# Reading an antibody interface on a DUF3565 protein

The surface covered here consists mostly of loops, with a few strand residues, on a DUF3565 domain-containing protein from Hyphomicrobiales. It offers hydrophobic side chains, acidic groups and exposed backbone to an antibody Fv. All structures and outcomes below are computed, so experiments might tell a different story.

Target: MWRLVVEAPFEEDIELAVIDDEGIHALIFPCQRLSGGWANALTGEMLEVHPTHWRAWKMQRCDACDLH

Starting Fv: VH: EVQLQQSGGELAKPGASVKMSCKSSGYGFEYALFHWAKQAAGAGLEWIGYILPVQDKIAYNAAFKGKATLAADKSSSTAYMAAAALTSEDSAVYYCARIEGPSSHYWGQGTTLTVSS VL: DVLMTQAPLTLPVSLGDQASISCRSSQAPLHSDGNLFLEWYLQKPGQSPALLIYKISNRASGVPDRFSGSGSGTDFTLKISRVEAEDLGVYYCFQRLNGLFTFGGGTKLEIK

Computed backbone of the complex, before any changes:
Amino acid sequence: MWRLVVEAPFEEDIELAVIDDEGIHALIFPCQRLSGGWANALTGEMLEVHPTHWRAWKMQRCDACDLH
Amino acid sequence: EVQLQQSGGELAKPGASVKMSCKSSGYGFEYALFHWAKQAAGAGLEWIGYILPVQDKIAYNAAFKGKATLAADKSSSTAYMAAAALTSEDSAVYYCARIEGPSSHYWGQGTTLTVSS
Amino acid sequence: DVLMTQAPLTLPVSLGDQASISCRSSQAPLHSDGNLFLEWYLQKPGQSPALLIYKISNRASGVPDRFSGSGSGTDFTLKISRVEAEDLGVYYCFQRLNGLFTFGGGTKLEIK
């Protein structure tokens, strides 16, 4: 599910996270990979973040479903 | 599919205030971006501002700062725009729109505001 | 603030003609691909705007392949290879850049 950030695609909206020994710390909005970094895919703002992992963005993600 | 239902048309006197609503269907209301545009009769679209509920983030076009106020209510899946100190220049159709992905852009039917002279 | 300038403001055509609409942004992005959030909308008479093109050149679902978008940096173009009656209306470019959104002034496509 989560994949290493070096593998992140340029063509789709993605979820970005830092995964460490305290857990998964994901950004709460869709992100876009650019040649010079990362952007908020909704606002177009450049982000100052250092993610470790990515996965495909899914607006319909269900919190109760994630408990399984 | 996502649908945006805007509140009904308004007739207002100069100096009054108005609050318009934009009810959204679909999942993920708080993770979507809602923005508003003004279109005066015979004119083009003019961007007012957006709200991104999950971040409590609001941004305005400088031309609408002090005129427009944006809000969102997650419990009713409704975005709001209020306008104060109305003049005849505020007469227009006001659209709300939802952006949730690169090609997932949805628009309401518009709310007509008429401010009497 | 970003200004989006469209040309022409009015584009009279005959059915079957090719049409070309330009859009210029007053602000270049910090990175060469930072301007990917450029869209084109069509507003048909009496209707709300509808998405035609996203990310400069990708057609939205249901949009015919006679529509194409191109451009980079500050200059963008929408082309219609063969205009049909259903294509008439006002075309807007729209940019989401650095947390601010901007519509172009619009281009009215009409039958001459």

H: and L: mark the antibody's heavy and light chains, each numbered sequentially; unprefixed residues belong to the target. Each step makes a mutation in the reference, the best design so far, and is judged against it.

## Light-chain loops and the Met59 flank

### Step 1

Problem: L:Arg96 in CDR-L3 hydrogen-bonds to the backbone of Ala41 and Leu42. What is the predicted effect of L:R96K on binding?

Solution: Positive, and this becomes the reference. Lysine only grazes Ala41 through Gly44, and L:Lys55 loses its bond to the Glu11 backbone, but L:His31 gains contact with Ser35 and L:Phe37 with Ala39. A slimmer cation may let CDR-L1 settle closer.

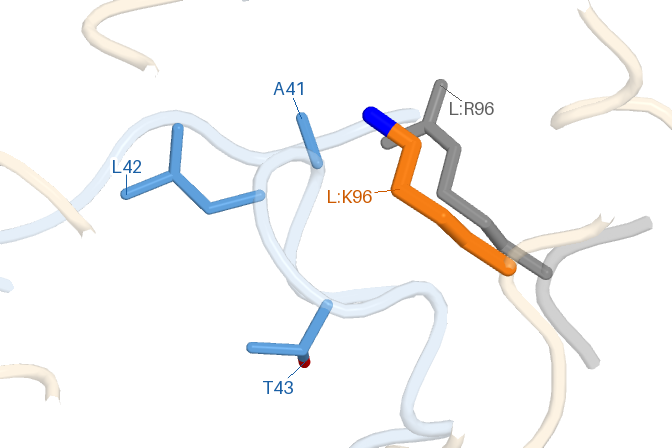
L:R96K beside Ala41, Leu42 and Thr43, with the old side chain gray, the new one orange and target residues blue. These views use one predicted model apiece and draw its polar contacts as dashes; the text goes by what most predictions agree on, which may be fewer bonds.

### Step 2

Problem: L:Asp33 in CDR-L1 lies against Leu34 and Ser35, hydrogen-bonding to the serine's side chain and backbone. Is predicted binding preserved, improved or reduced after L:D33N?

Solution: Greatly reduced, with no reliable placement of the antibody. Asparagine keeps the shape but drops the charge, which suggests that Ser35 favors a carboxylate acceptor.

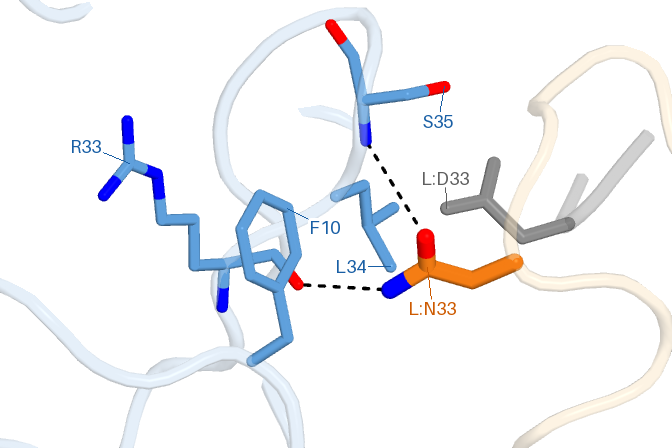
L:D33N with Phe10, Arg33, Leu34 and Ser35.

### Step 3

Problem: L:Gly99 in CDR-L3 forms a main-chain hydrogen bond with the Thr43 backbone. Would you call L:G99S a predicted gain or loss?

Solution: Seemingly a large loss, leaving the binding geometry uncertain. A side chain may crowd this close approach or disfavor a turn that glycine adopts easily.

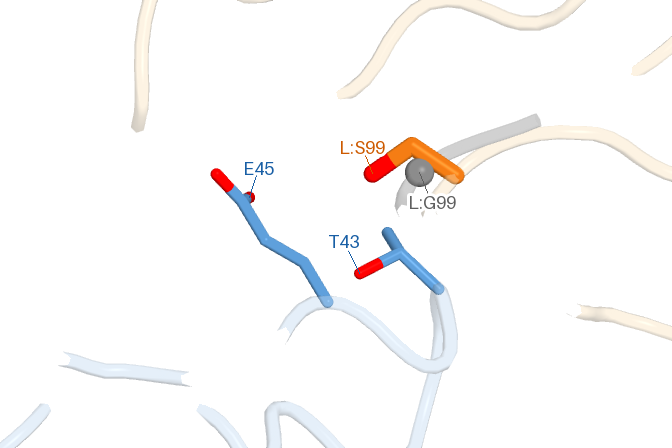
L:G99S near Thr43 and Glu45.

### Step 4

Problem: H:Glu100 in CDR-H3 brushes Leu42 and Met59. What effect is H:E100L expected to have on binding?

Solution: Strongly negative, and no dependable complex emerges. Leucine might seem suited to these hydrophobic neighbors, but the glutamate may support its own loop. Its slight target contacts do not explain the drop.

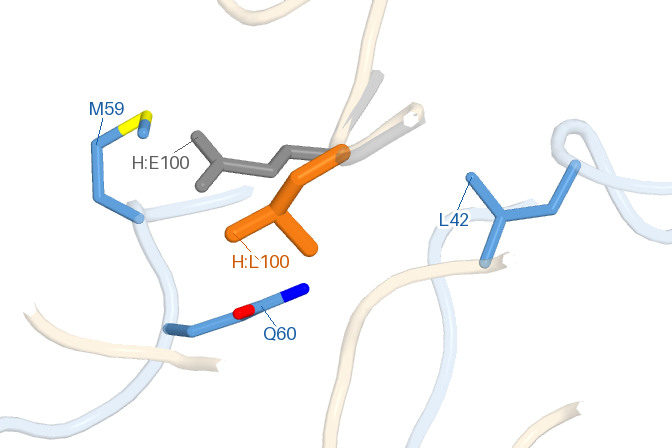
H:E100L, laid onto the reference pose, with Leu42, Met59 and Gln60.

### Step 5

Problem: H:Ala32 in CDR-H1 has no consistent contact with the target. Does H:A32T preserve, improve or reduce modelled binding?

Solution: It reduces it, and the docking becomes uncertain. Perhaps the branched threonine disturbs the packing of the loop itself.

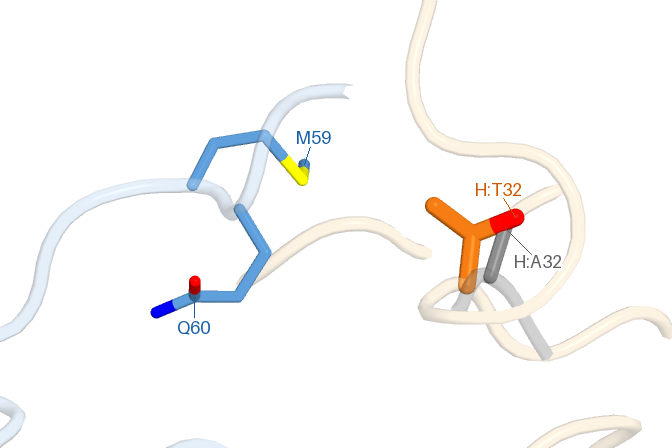
H:A32T near Met59 and Gln60.

### Step 6

Problem: L:Asp33 still rests on Leu34 and bonds to Ser35. Is L:D33S a gain or a loss for predicted binding?

Solution: Seemingly a heavy loss, without a trustworthy pose. Serine is polar but shorter and neutral. Together with the asparagine result, this points to a need for the negative charge.

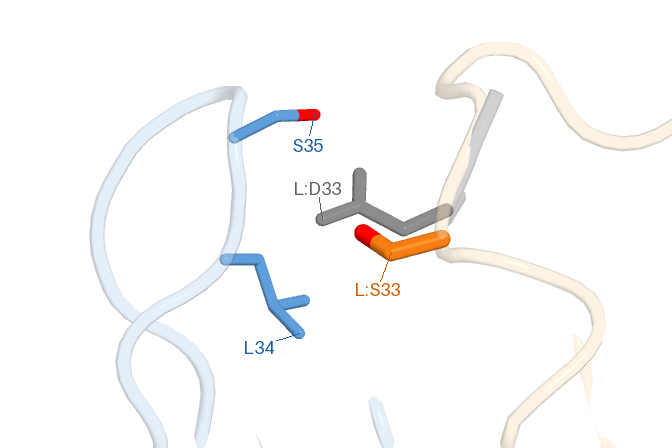
L:D33S beside Leu34 and Ser35.

### Step 7

Problem: L:Lys96 lightly touches Ala41 through Gly44. What is the computed effect of L:K96E on binding?

Solution: Strongly negative; the antibody finds no convincing position. Backbone carbonyls and nearby Glu45 plausibly welcome arginine or lysine while repelling a carboxylate.

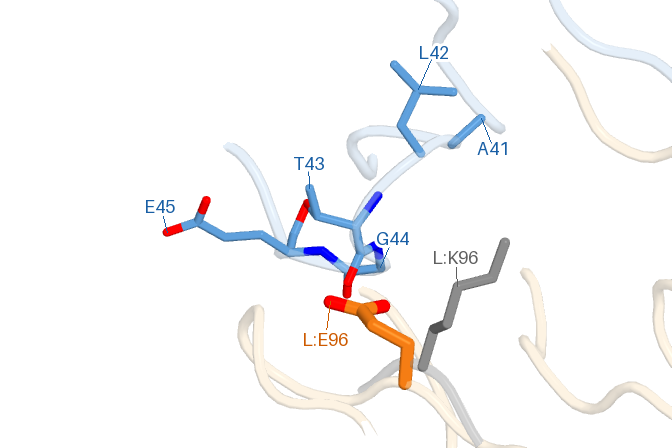
L:K96E, laid onto the reference pose, along Ala41 through Glu45.

### Step 8

Problem: L:His31 in CDR-L1 sits against Ser35 and Gly36. Is binding expected to be preserved, improved or reduced by L:H31N?

Solution: Reduced, with the pose left in doubt. Asparagine can mimic some of histidine's polar chemistry, but probably covers this turn less well than a flat ring.

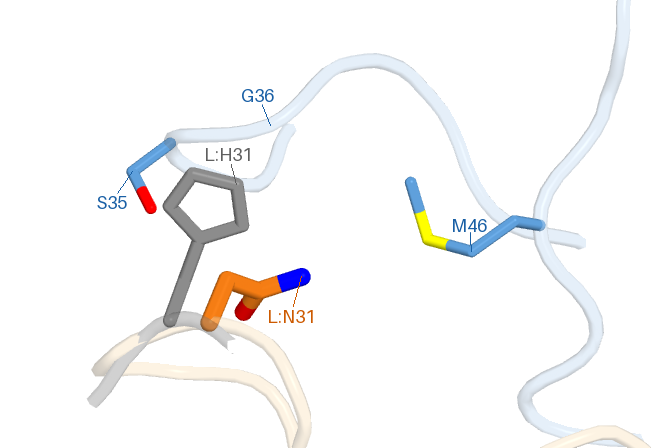
L:H31N with Ser35, Gly36 and Met46.

## Around Asp13, Gln32 and Thr43

### Step 9

Problem: H:Pro102 in CDR-H3 rests against Asp13. Would you expect H:P102T to be a gain or a loss for binding?

Solution: Seemingly a gain in the prediction, and it becomes the reference. Threonine hydrogen-bonds to Asp13 and Gln32, and its backbone also bonds to Asp13. Proline has neither a hydroxyl nor a backbone NH, so the new donors are the likely cause.

The pose also shifts. L:Lys55 bonds to the Phe10 backbone, L:His31 trades Ser35 for Met46, H:Gln55 loses a bond to Asn40, and L:Leu36 leaves Gln32.

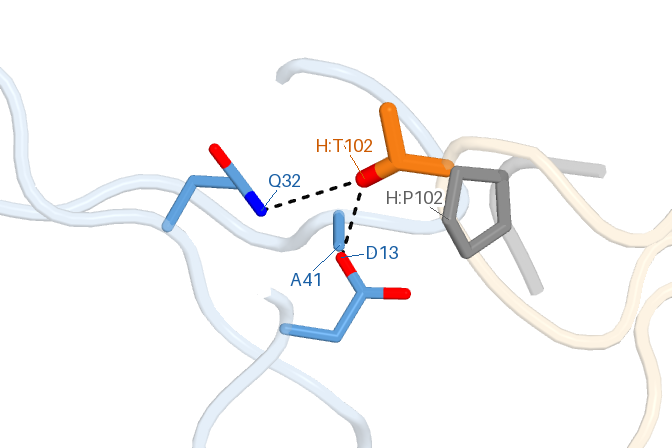
H:P102T with Asp13, Gln32 and Ala41.

### Step 10

Problem: L:Phe101 in CDR-L3 presses against Thr43. What is the predicted effect of L:F101L on binding?

Solution: Strongly negative, with no well-defined docking. Leucine is hydrophobic too, so the ring's breadth and reach probably matter.

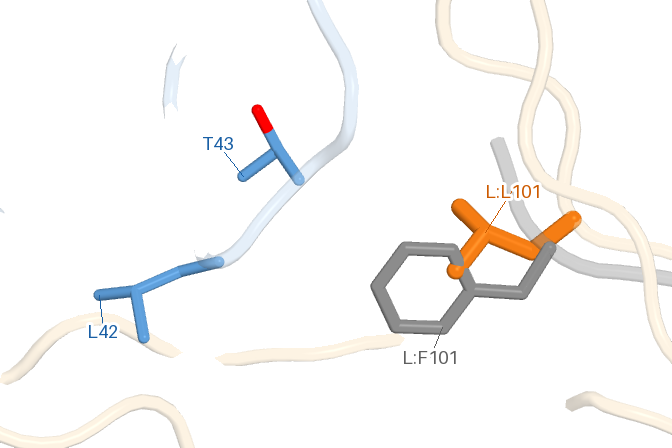
L:F101L, laid onto the reference pose, beside Leu42 and Thr43.

### Step 11

Problem: L:Phe37 in CDR-L1 covers Gln32, Ala39, Ala41 and Gly44. Is modelled binding preserved, improved or reduced after L:F37M?

Solution: Reduced. Methionine retains only Gln32. H:Thr102 nestles against Asp13, Gln32 and Ala41 but loses its Gln32 hydrogen bond. A patch made largely of small residues appears to suit a broad ring better than a flexible chain.

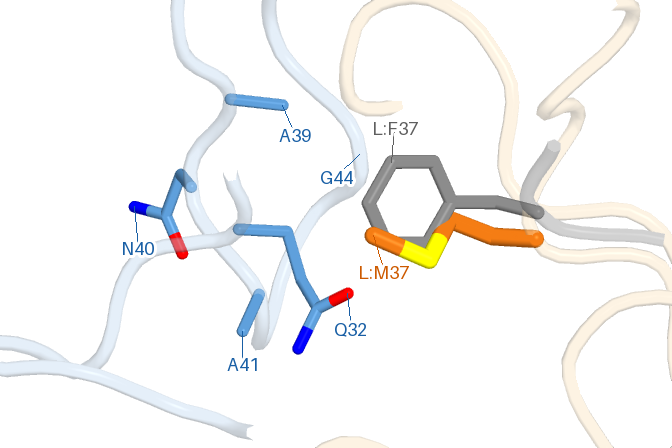
L:F37M over Gln32, Ala39, Asn40, Ala41 and Gly44.

## The heavy-chain loops

### Step 12

Problem: H:Tyr31 in CDR-H1 now only skims Ile28, Leu42 and Met59. Is H:Y31K a predicted gain or loss?

Solution: Seemingly a gain, and it is carried forward as the reference. Lysine lies against Trp57 and Met59, which tyrosine contacted in the starting design. Its flexible hydrocarbon stem may reach them more easily in the shifted pose, and its charge could favor the tryptophan ring.

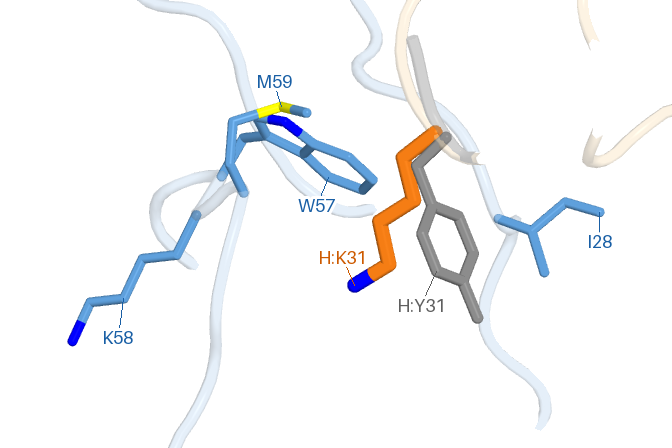
H:Y31K with Ile28, Trp57, Lys58 and Met59.

### Step 13

Problem: H:Thr102 hydrogen-bonds to Asp13 and Gln32. What effect does H:T102S have on computed binding?

Solution: Roughly neutral, so threonine stays. Serine keeps the Asp13 bonds but not the one to Gln32, and L:Lys55 loses its Phe10 backbone bond and its packing against Gln32. In exchange, L:Leu36 meets Gln32, while L:Lys96 and L:Gly99 bond to the backbone of Ala41 and Thr43, respectively. Bonding to Asp13 looks like the feature that counts.

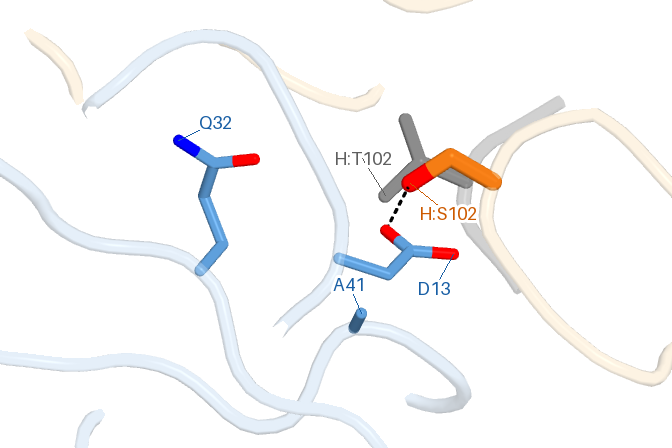
H:T102S beside Asp13, Gln32 and Ala41.

### Step 14

Problem: H:Gln55 in CDR-H2 leans on Phe29. Is predicted binding preserved, improved or reduced by H:Q55E?

Solution: Preserved, and the reference is unchanged. Glutamate touches Ile28 as well as Phe29. The similar stems of these side chains probably make the contact, with charge mattering little.

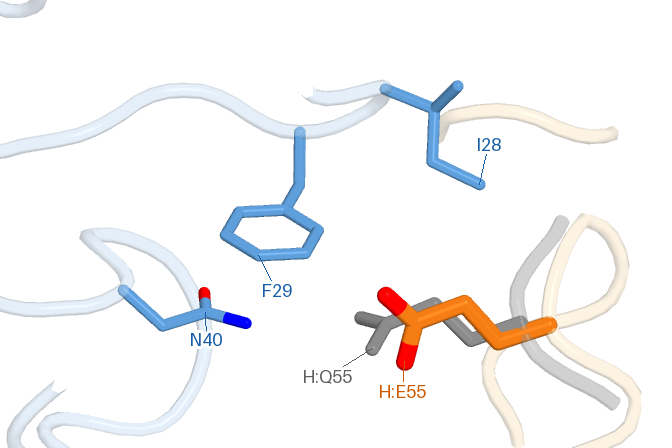
H:Q55E near Ile28, Phe29 and Asn40.

### Step 15

Problem: H:Tyr27 in CDR-H1 contacts Gln60. Would you judge H:Y27F a gain or a loss for modelled binding?

Solution: Seemingly a loss. The ring meets Arg61 instead, H:Lys31 leaves Trp57, and the bonds from H:Thr102 to Gln32 and L:Lys55 to Phe10 disappear, although H:Thr102 gains packing. The tyrosine hydroxyl may help position this edge, though it shows no hydrogen bond to the target.

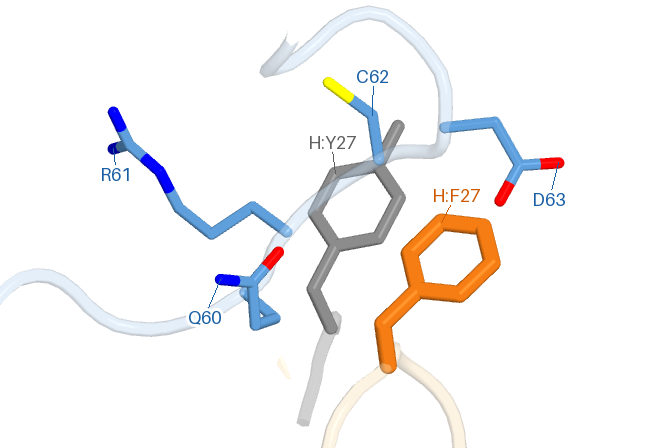
H:Y27F with Gln60, Arg61, Cys62 and Asp63.

### Step 16

Problem: H:Glu100 now lies against Met59. What is the expected effect of H:E100N on binding?

Solution: Strongly negative. The pose shifts and asparagine merely grazes Asp13. H:Tyr27 leaves Gln60, and L:Lys55 loses its bonds to Phe10 and Gln32. Since leucine also fares badly, glutamate's length, charge or both probably help hold the arrangement together.

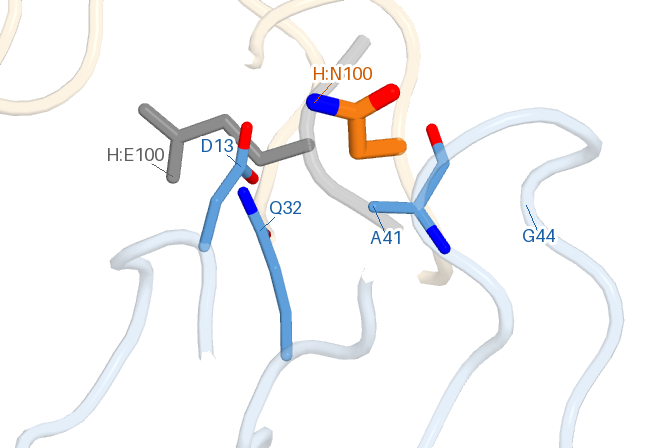
H:E100N with Asp13, Gln32, Ala41 and Gly44, the old binder laid onto the new pose.

### Step 17

Problem: H:Ala32 now makes glancing contact with Met59. Does H:A32P preserve, improve or reduce predicted binding?

Solution: It reduces it sharply, and no credible pose results. Proline removes a backbone NH and restricts the chain. As with threonine, distortion of CDR-H1 is a plausible cause.

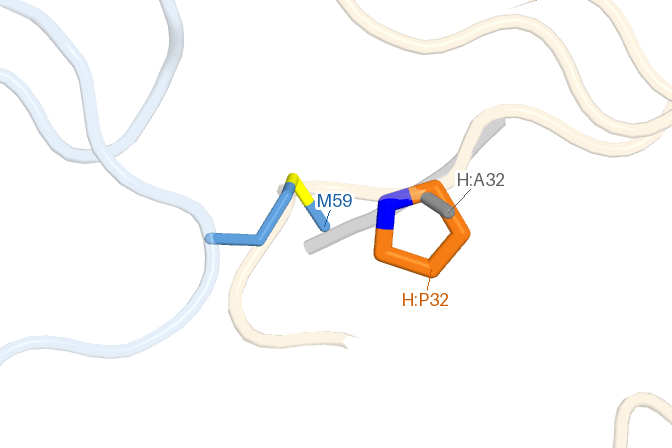
H:A32P, laid onto the reference pose, near Met59.

### Step 18

Problem: H:Arg98 in CDR-H3 just reaches Met59. Is H:R98S a computed gain or loss for binding?

Solution: Seemingly a loss. Serine makes no lasting target contact, and H:Leu52 leaves Leu42. H:Ile99 picks up Leu42 and L:Lys96 bonds to the Ala41 and Leu42 backbone, apparently without compensating. Arginine may brace the base of the loop.

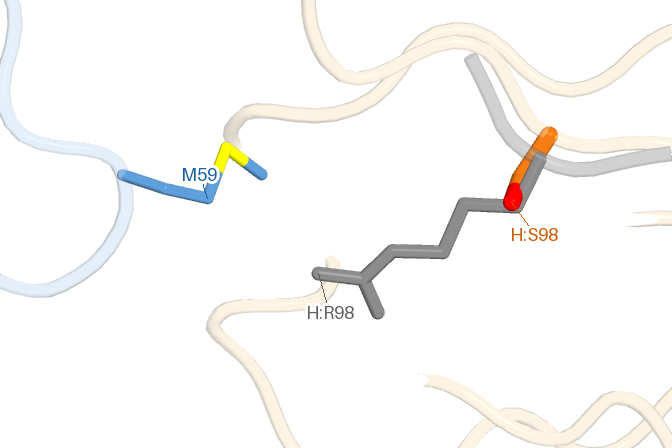
H:R98S near Met59.

## What this target wants

The best design is the reference from step 12, carrying L:R96K+H:P102T+H:Y31K. It is predicted to bind far better than the start, with moderate confidence in the modelled interface.

Final Fv: VH: EVQLQQSGGELAKPGASVKMSCKSSGYGFEKALFHWAKQAAGAGLEWIGYILPVQDKIAYNAAFKGKATLAADKSSSTAYMAAAALTSEDSAVYYCARIEGTSSHYWGQGTTLTVSS VL: DVLMTQAPLTLPVSLGDQASISCRSSQAPLHSDGNLFLEWYLQKPGQSPALLIYKISNRASGVPDRFSGSGSGTDFTLKISRVEAEDLGVYYCFQKLNGLFTFGGGTKLEIK

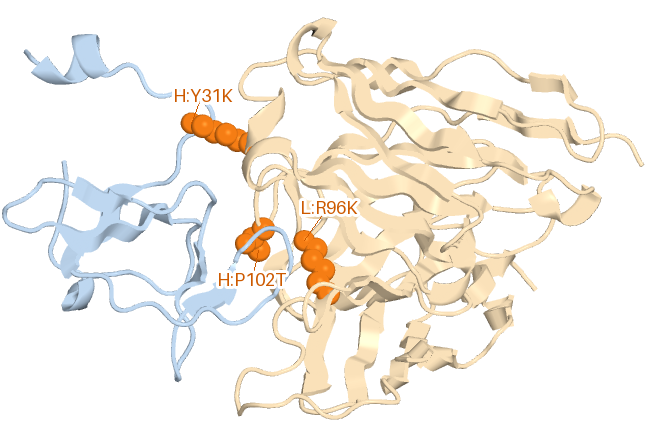
The final complex, with the target pale blue, the binder pale orange and the side chains that differ from the start as orange spheres.

On the light chain, the predictions favor aspartate at L:33 for Ser35, histidine at L:31, and aromatic rings at L:37 and L:101 for the Ala39 patch and Thr43. They also favor glycine at L:99 and a cation at L:96, preferably lysine. On the heavy chain, they favor threonine or serine at H:102 for Asp13, lysine at H:31 for Trp57 and Met59, and keeping H:Tyr27, H:Ala32, H:Arg98 and H:Glu100. Either glutamine or glutamate serves at H:55.

Other modelled contacts remain untested by mutation: H:Leu33 and H:Leu52 on Leu42, H:Tyr50 on Thr43, H:Val54 on Ile28, L:Leu36 on Leu34, the H:Lys57 salt bridge to Glu45, and hydrogen bonds from L:Ser32 to Ser35 and from L:Lys55 to Phe10 and Gln32.

The predictions argue against neutralizing L:Asp33 or H:Glu100, reversing the charge at L:96, replacing the light-chain contact rings with nonaromatic side chains, and enlarging L:Gly99 or H:Ala32, even where direct contact with the target looks slight.